# Fitting a nanobody to a nonpolar patch on PrtN

An isoleucine sat in a loop of the target, just after a pair of glycines and just before a proline, offering its branched, oily side chain to a nanobody. The target was the pyocin activator protein PrtN from Alphaproteobacteria, possibly a single domain of it.

Target sequence: MTTFDMLLAHFGGIPMIPLEAAAPYWGYEPDTLAKKVEAGDVRLPFFRLDTSQKAVRLVMLSDVAELLDERHRAASDNFLSKWDQE

Starting nanobody (VHH): QLQLQESGPGLVKPSETLSLTCTVSGGSVSGSNIALSWIRQPPGKGLEWIGHIFGNGNTEYNPSLKNRVTISVDTSKNQFSLKLSSVTAADTAVYYCARVDFDEYYTISRGQGTLVTVSS

Predicted structure:
């Protein structure tokens, strides 16, 4: 079961969520996450349902899953590198 | 309060079109942040998103299904519908309709699901 499959099940089978629902995965406030995304610090593109700047900002669960997997992979590689130095 | 109910035939022959309707009560199918969604779960497998129709009429479909899927809304009946063409046994699943409010609080209201079997 992939990270995406687990996220999809958690969110009831809906593959996109509001930015506000994504922010806890980084431990950020929503506006902080948005600023980091806009600055290019977090590769989590968001889009709106229409062209209004008041429209809710959405992210794809596939992008959230990919970023979580990248962070896990980086942490795992760092851990294994330390052990392999033996 | 807000309730969704799937309806339609439980048995569909191969190559025909699966057609389901979702009736919404205690809330509206309309809204700027509202998406009306169809999701399915094949036996022994995980959930699979089928697609959305948004308040502005735009649709997004699962790429694996997009050539066979149509989602439409009837605001006068407070209903929305799924048509899935050219079905096979692989389309046997429990089908769920959902109303998603994409405001700052993500709210999903989902029906109890209806089993559709594709069989001769």
């Amino acid at each position: 079961m992939t990270t995406f499959d687990m996220l999809l099940a958690h969110f009831g089978g809906i593959p996109m969520i509001p930015l506000e629902a994504a922010a806890p995965y980084w431990g950020y406030e929503p506006d902080t996450l948005a600023k980091k995304v806009e600055a290019g610090d977090v590769r989590l593109p968001f889009f709106r349902l229409d062209t209004s700047q008041k429209a809710v900002r959405l992210v794809m669960l596939s992008d959230v899953a990919e970023l979580l997997d990248e962070r896990h992979r980086a942490a795992s590689d760092n851990f294994l590198s330390k052990w392999d130095q033996e | 309060q807000l309730q969704l109910q799937e309806s339609g035939p439980g048995l569909v022959k191969p190559s025909e079109t699966l057609s389901l309707t979702c009736t919404v009560s205690g809330g509206s199918v309309s809204g700027s942040n509202i998406a009306l969604s169809w999701i399915r779960q094949p036996p022994g497998k995980g959930l699979e998103w089928i697609g959305h129709i948004f308040g502005n009429g735009n649709t997004e479909y699962n790429p694996s299904l997009k050539n066979r899927v149509t989602i439409s809304v009837d605001t006068s009946k407070n209903q929305f519908s799924l048509k899935l063409s050219s079905v096979t046994a692989a389309d046997t699943a429990v089908y769920y309709c959902a109303r998603v409010d994409f405001d700052e609080y993500y709210t999903i209201s989902r029906g109890q699901g209806t089993l559709v079997t594709v069989s001769s």

Every structure and binding outcome here was predicted by computer, and none was measured. Residues are numbered sequentially along each chain, not by an antibody scheme.

That isoleucine was Ile14. In the starting model, the binder's framework residues Ile39, Leu47, Trp49 and Arg110 met the target loop from Gly12 to Pro15. The binder's CDR2 and CDR3 loops between them covered Ile14, the strand from Met16 to Pro18, and nearby Phe11, Leu49 and Leu58. Each step made one swap in the binder and compared it with the reference, the best design up to that point.

## CDR3 along the target's loop and strand

The first step put methionine in place of Tyr106 in CDR3, and the calculation favored it. Tyrosine had rested against the target's Phe11, Ile17 and Pro18 and hydrogen-bonded to the Met16 backbone. Methionine gave up that bond and Phe11, kept Ile17 and Pro18, and reached Ile14. A flexible nonpolar chain may have fitted well enough to outweigh the lost bond. This design became the reference.

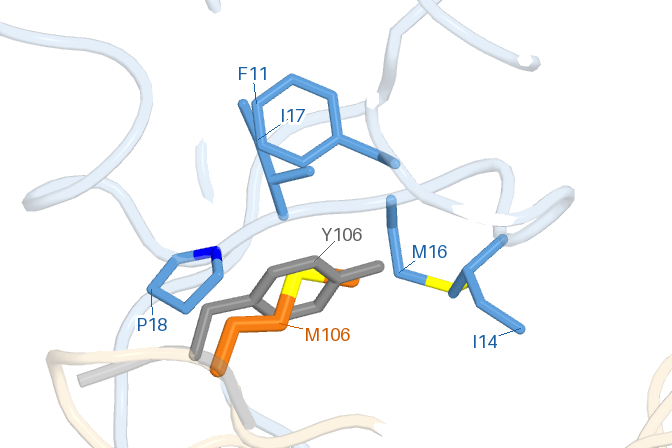
Methionine (orange) in place of Tyr106 (gray), with the target's Phe11, Ile14, Met16, Ile17 and Pro18 in blue. Only one of the repeated predictions is pictured each time, with dashes for its possible hydrogen bonds; a bond that most other predictions lack is treated as absent in the text.

Phenylalanine in place of Val100, also in CDR3, ranked far lower. Valine had sat against the target's Ile14, whereas the variant could not be placed on the target with confidence. The ring probably needed more room than the site offered, and valine stayed.

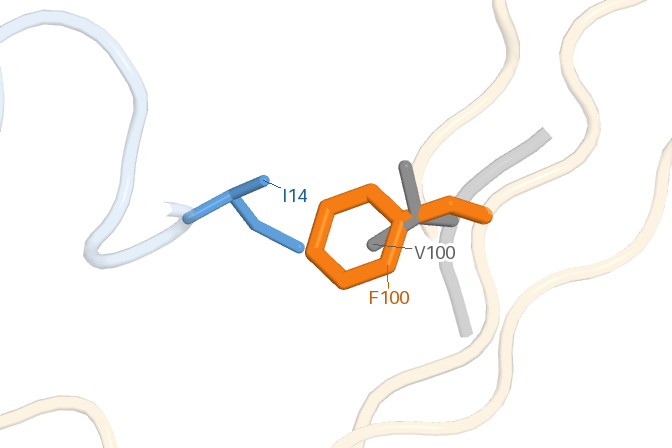
Phenylalanine in place of Val100, beside the target's Ile14.

## CDR2 and the target's Leu49

Leucine in place of Phe54 in CDR2 made a better predicted binder. Both side chains touched the target's Leu49, but after the swap the binder's Phe102 reached it too. The smaller leucine may have left room for that ring while preserving a nonpolar contact of its own. Leu54 joined Met106 in the reference.

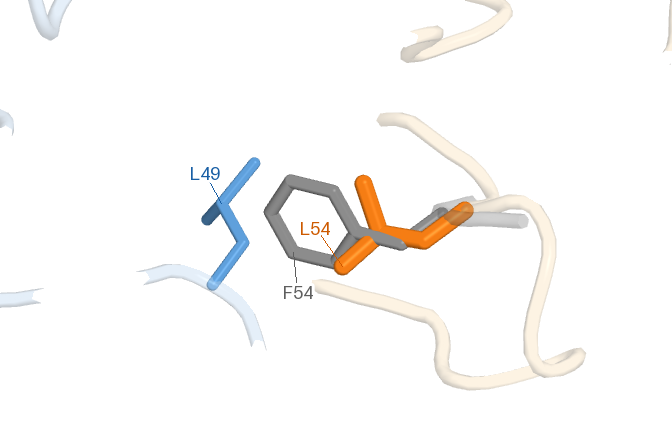
Leucine in place of Phe54, beside the target's Leu49.

## CDR3 around the target's Pro18

Leucine in place of Met106 was strongly disfavored by the calculation. In the current reference, methionine touched the target's Phe11 as well as Ile14, Ile17 and Pro18. With leucine, no reliable complex emerged. Being nonpolar was apparently not enough, perhaps because a shorter, branched chain could not follow the same path.

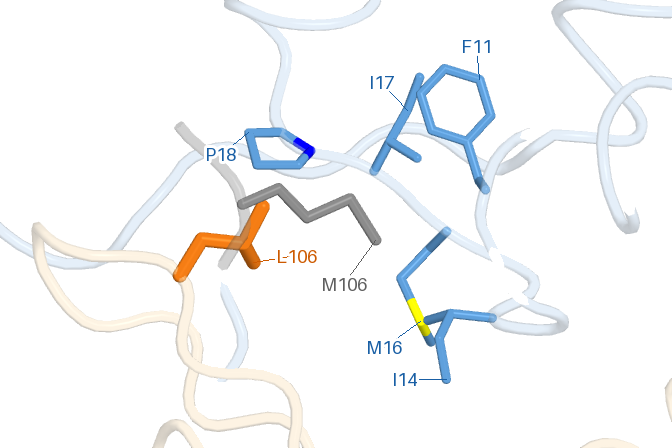
Leucine in place of Met106, with the target's Phe11, Ile14, Met16, Ile17 and Pro18.

With isoleucine in place of Phe102, the design ranked far lower. This CDR3 ring had spanned the target's Ile14, Met16, Pro18, Leu49 and Leu58, and without it the binder's position became uncertain. A compact, branched side chain probably could not cover so wide a patch.

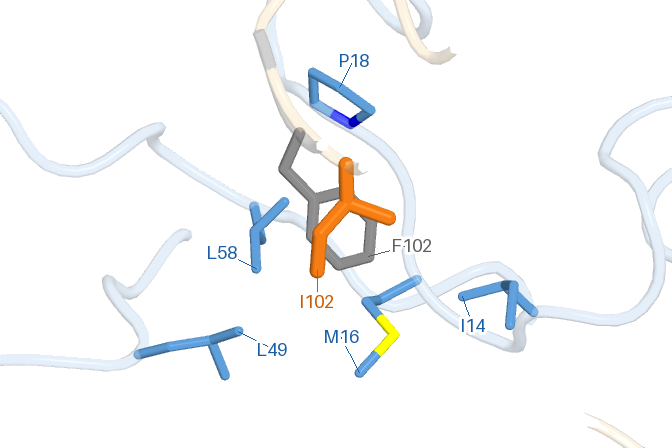
Isoleucine in place of Phe102, with the target's Ile14, Met16, Pro18, Leu49 and Leu58.

Methionine in place of Phe102 gave a much poorer predicted binder, again without a trustworthy arrangement on the target. Length and flexibility did not replace the ring, which suggested that its broad, flat face mattered. The reference kept Phe102.

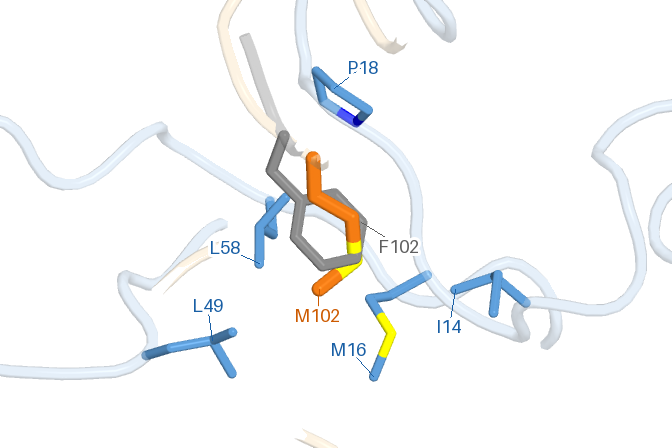
Methionine in place of Phe102, among the target's Ile14, Met16, Pro18, Leu49 and Leu58.

## CDR1 and the middle of CDR3

Tyrosine in place of Ser37 in CDR1 ranked lower and was not kept. Serine had only grazed the target's Ile14, while tyrosine lay against both Ile14 and Pro15. However, the binder's Ile39 and Phe102 lost Ile14, and its Glu104 lost the target's Glu20. The larger side chain seemed to gain its contacts at the expense of existing ones.

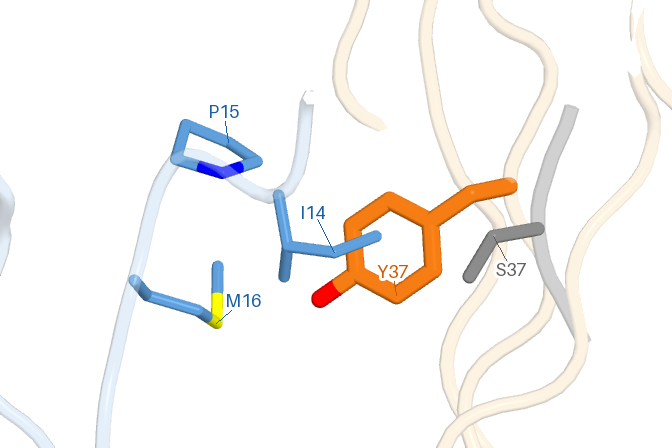
Tyrosine in place of Ser37, with the target's Ile14, Pro15 and Met16.

Glycine in place of Glu104 in CDR3 was favored by the calculation. Glutamate had pressed against the target's Glu20, putting like charges together, whereas glycine only brushed Pro18 and Glu20. The binder's Asn33, in CDR1, now met the target's Val56 and hydrogen-bonded to its backbone, although framework Ile39 lost the target's Gly13. Relief of repulsion, a more pliable loop, or both could explain the gain. Gly104 was carried forward.

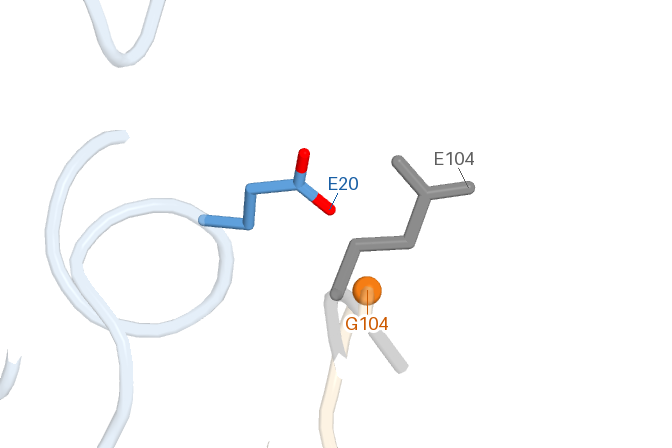
Glycine in place of Glu104, beside the target's Glu20.

Leucine in place of Phe102 ranked far below this new reference. The ring had been touching the target's Ile14, Met16, Leu49, Val56 and Leu58, but leucine reached only Pro18 and Leu58. The binder's Asn33 lost its hydrogen bond, and framework contacts shifted toward the target's Leu8 and Ala9. The ring apparently helped to seat the whole nanobody.

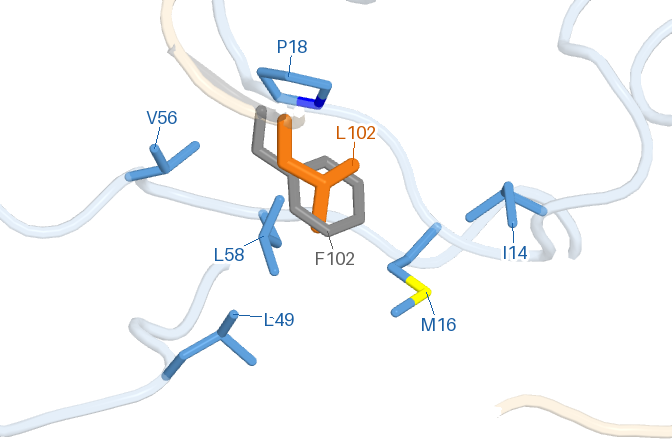
Leucine in place of Phe102, with the target's Ile14, Met16, Pro18, Leu49, Val56 and Leu58.

Leucine in place of Tyr105 left the ranking about where it was. Either side chain at this CDR3 position leaned on the target's Glu20, so the ring and its hydroxyl seemed to add little. Tyrosine remained in the reference.

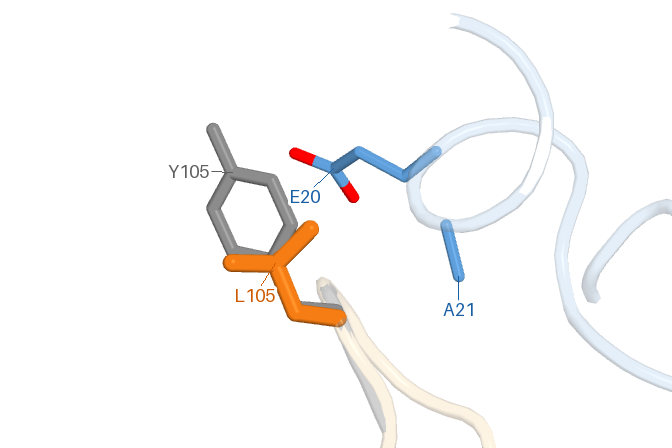
Leucine in place of Tyr105, with the target's Glu20 and Ala21.

Serine in place of Asp103 made no clear difference to the calculation and was not adopted. Neither residue held a steady contact with the target, which probably explained why this CDR3 charge was dispensable.

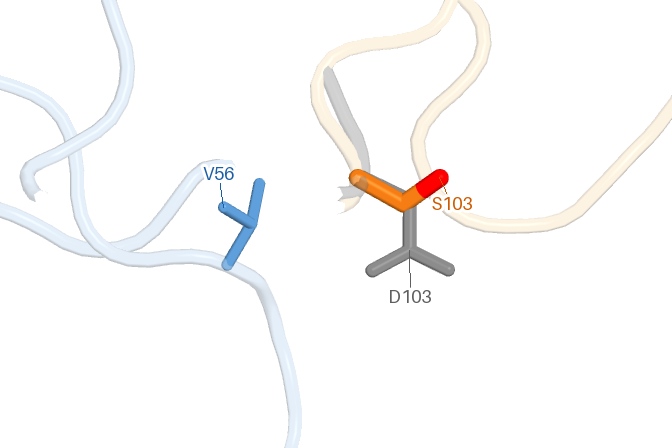
Serine in place of Asp103, with the target's Val56.

## CDR2 near the target's Met16 and Leu49

Phenylalanine in place of Leu54, restoring the starting residue, produced a much poorer predicted binder. The ring kept the target's Leu49 and added Met16, and the binder's Ile39 regained the target's Gly13. But the binder's Trp49 lost Met16, and its Asn33 lost the hydrogen bond to the target's Val56. That bond had appeared only with Gly104, which may be why going back cost more than leucine had first gained.

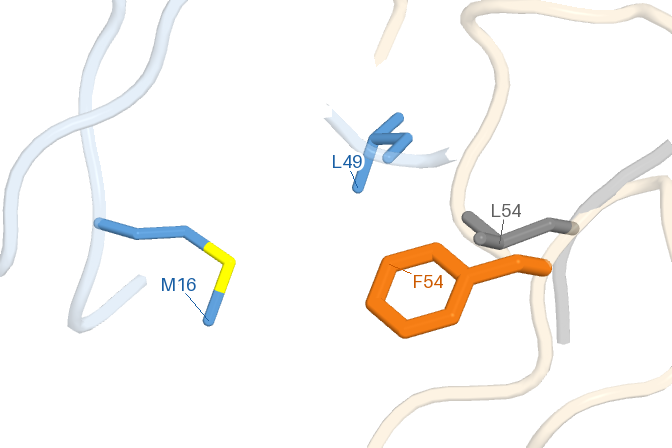
Phenylalanine in place of Leu54, with the target's Met16 and Leu49.

## CDR3 facing the target's Ile17 and Glu20

Glutamate in place of Met106 was heavily disfavored. It kept the target's Ile14 and Pro18 but lost Ile17, while the binder's Phe102 picked up Pro18. Holding a charge against nonpolar side chains, away from water, was the likely penalty.

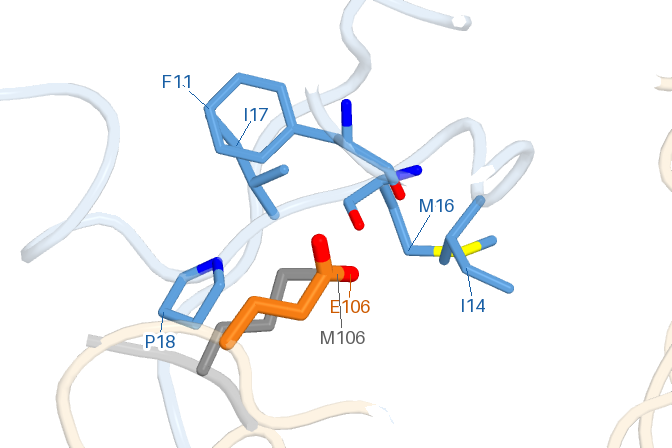
Glutamate in place of Met106, with the target's Phe11, Ile14, Met16, Ile17 and Pro18.

Asparagine in place of Met106 also ranked far lower. Where methionine had lain across the target's Ile14, Ile17 and Pro18, this variant yielded no dependable model of the complex. Although uncharged, asparagine was probably too short and polar for that surface.

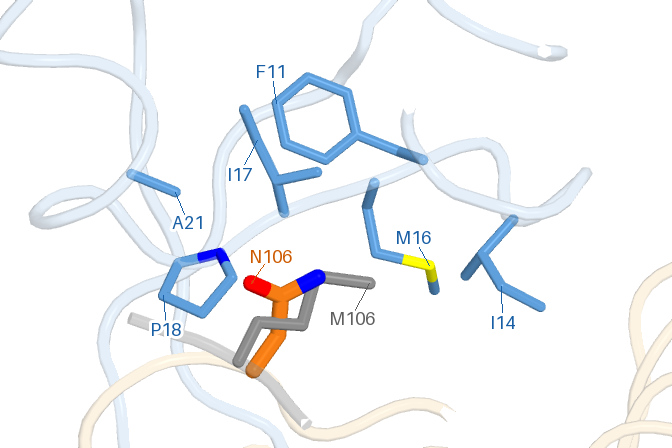
Asparagine in place of Met106, with the target's Phe11, Ile14, Met16, Ile17, Pro18 and Ala21.

With asparagine in place of Tyr105, the design ranked roughly level with the reference, which stayed unchanged. Contact with the target's Glu20 dwindled to a light touch, further suggesting that it contributed little.

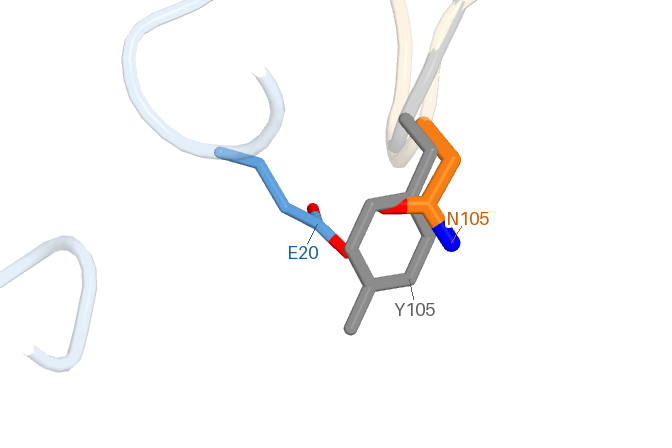
Asparagine in place of Tyr105, beside the target's Glu20.

## The base of CDR3

Aspartate in place of Ile108 made a far poorer predicted binder. Isoleucine had merely skimmed the target's Phe11, Gly12 and Ile14, yet the variant had no convincing placement. Such faint contacts did not explain the size of the drop. A charge may have been unwelcome beside the nonpolar patch, or may have disturbed the shape of CDR3.

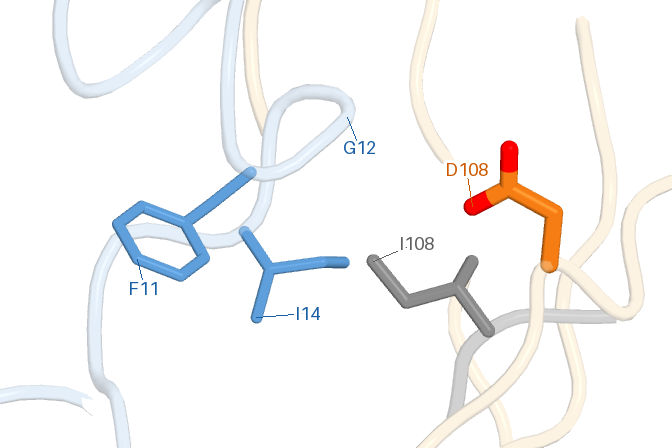
Aspartate in place of Ile108, laid onto the earlier design's pose, with the target's Phe11, Gly12 and Ile14.

Arginine in place of Val100 was strongly disfavored by the calculation. Valine's contact with the target's Ile14 gave way to an uncertain complex. As with phenylalanine here, excess bulk was a plausible cause, this time compounded by charge.

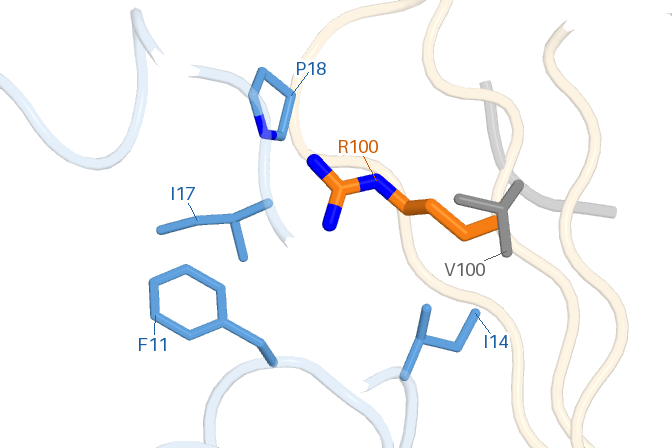
Arginine in place of Val100, with the target's Phe11, Ile14, Ile17 and Pro18.

## The whole interface

The best design carried leucine in place of Phe54, glycine in place of Glu104 and methionine in place of Tyr106. It ranked far higher than the start, and its interface was predicted with confidence.

Final nanobody: QLQLQESGPGLVKPSETLSLTCTVSGGSVSGSNIALSWIRQPPGKGLEWIGHILGNGNTEYNPSLKNRVTISVDTSKNQFSLKLSSVTAADTAVYYCARVDFDGYMTISRGQGTLVTVSS

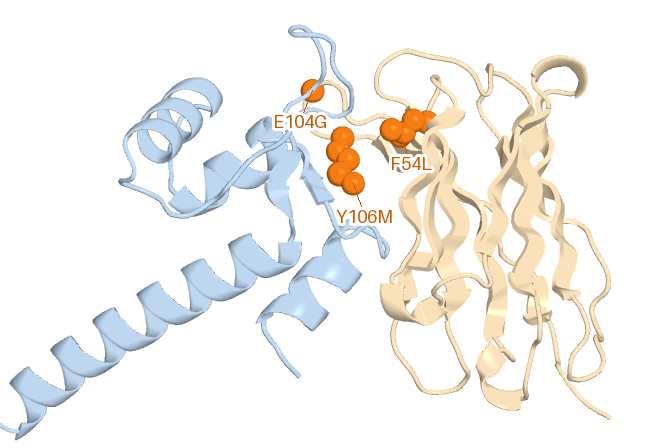
The final complex, with the target in pale blue, the binder in pale orange and the side chains that differ from the start as orange spheres.

The predictions favored a closely fitted nonpolar surface over the target's Ile14 and the adjoining strand. On the binder, that meant an aromatic ring at 102, a flexible methionine at 106, a small valine at 100, leucine over phenylalanine at 54, and isoleucine over aspartate at 108. The binder's Ile39, Leu47, Trp49 and His52 completed the surface, though none was tested by a swap. Glycine was preferred at 104 and came with a hydrogen bond from the binder's Asn33 to the target's backbone, while positions 103 and 105 tolerated the swaps tried.

The predictions argued against extra bulk at binder positions 37, 54 and 100, against losing the ring at 102, and against leucine or asparagine at 106. They also favored keeping acidic side chains away from both the target's nonpolar patch and its Glu20.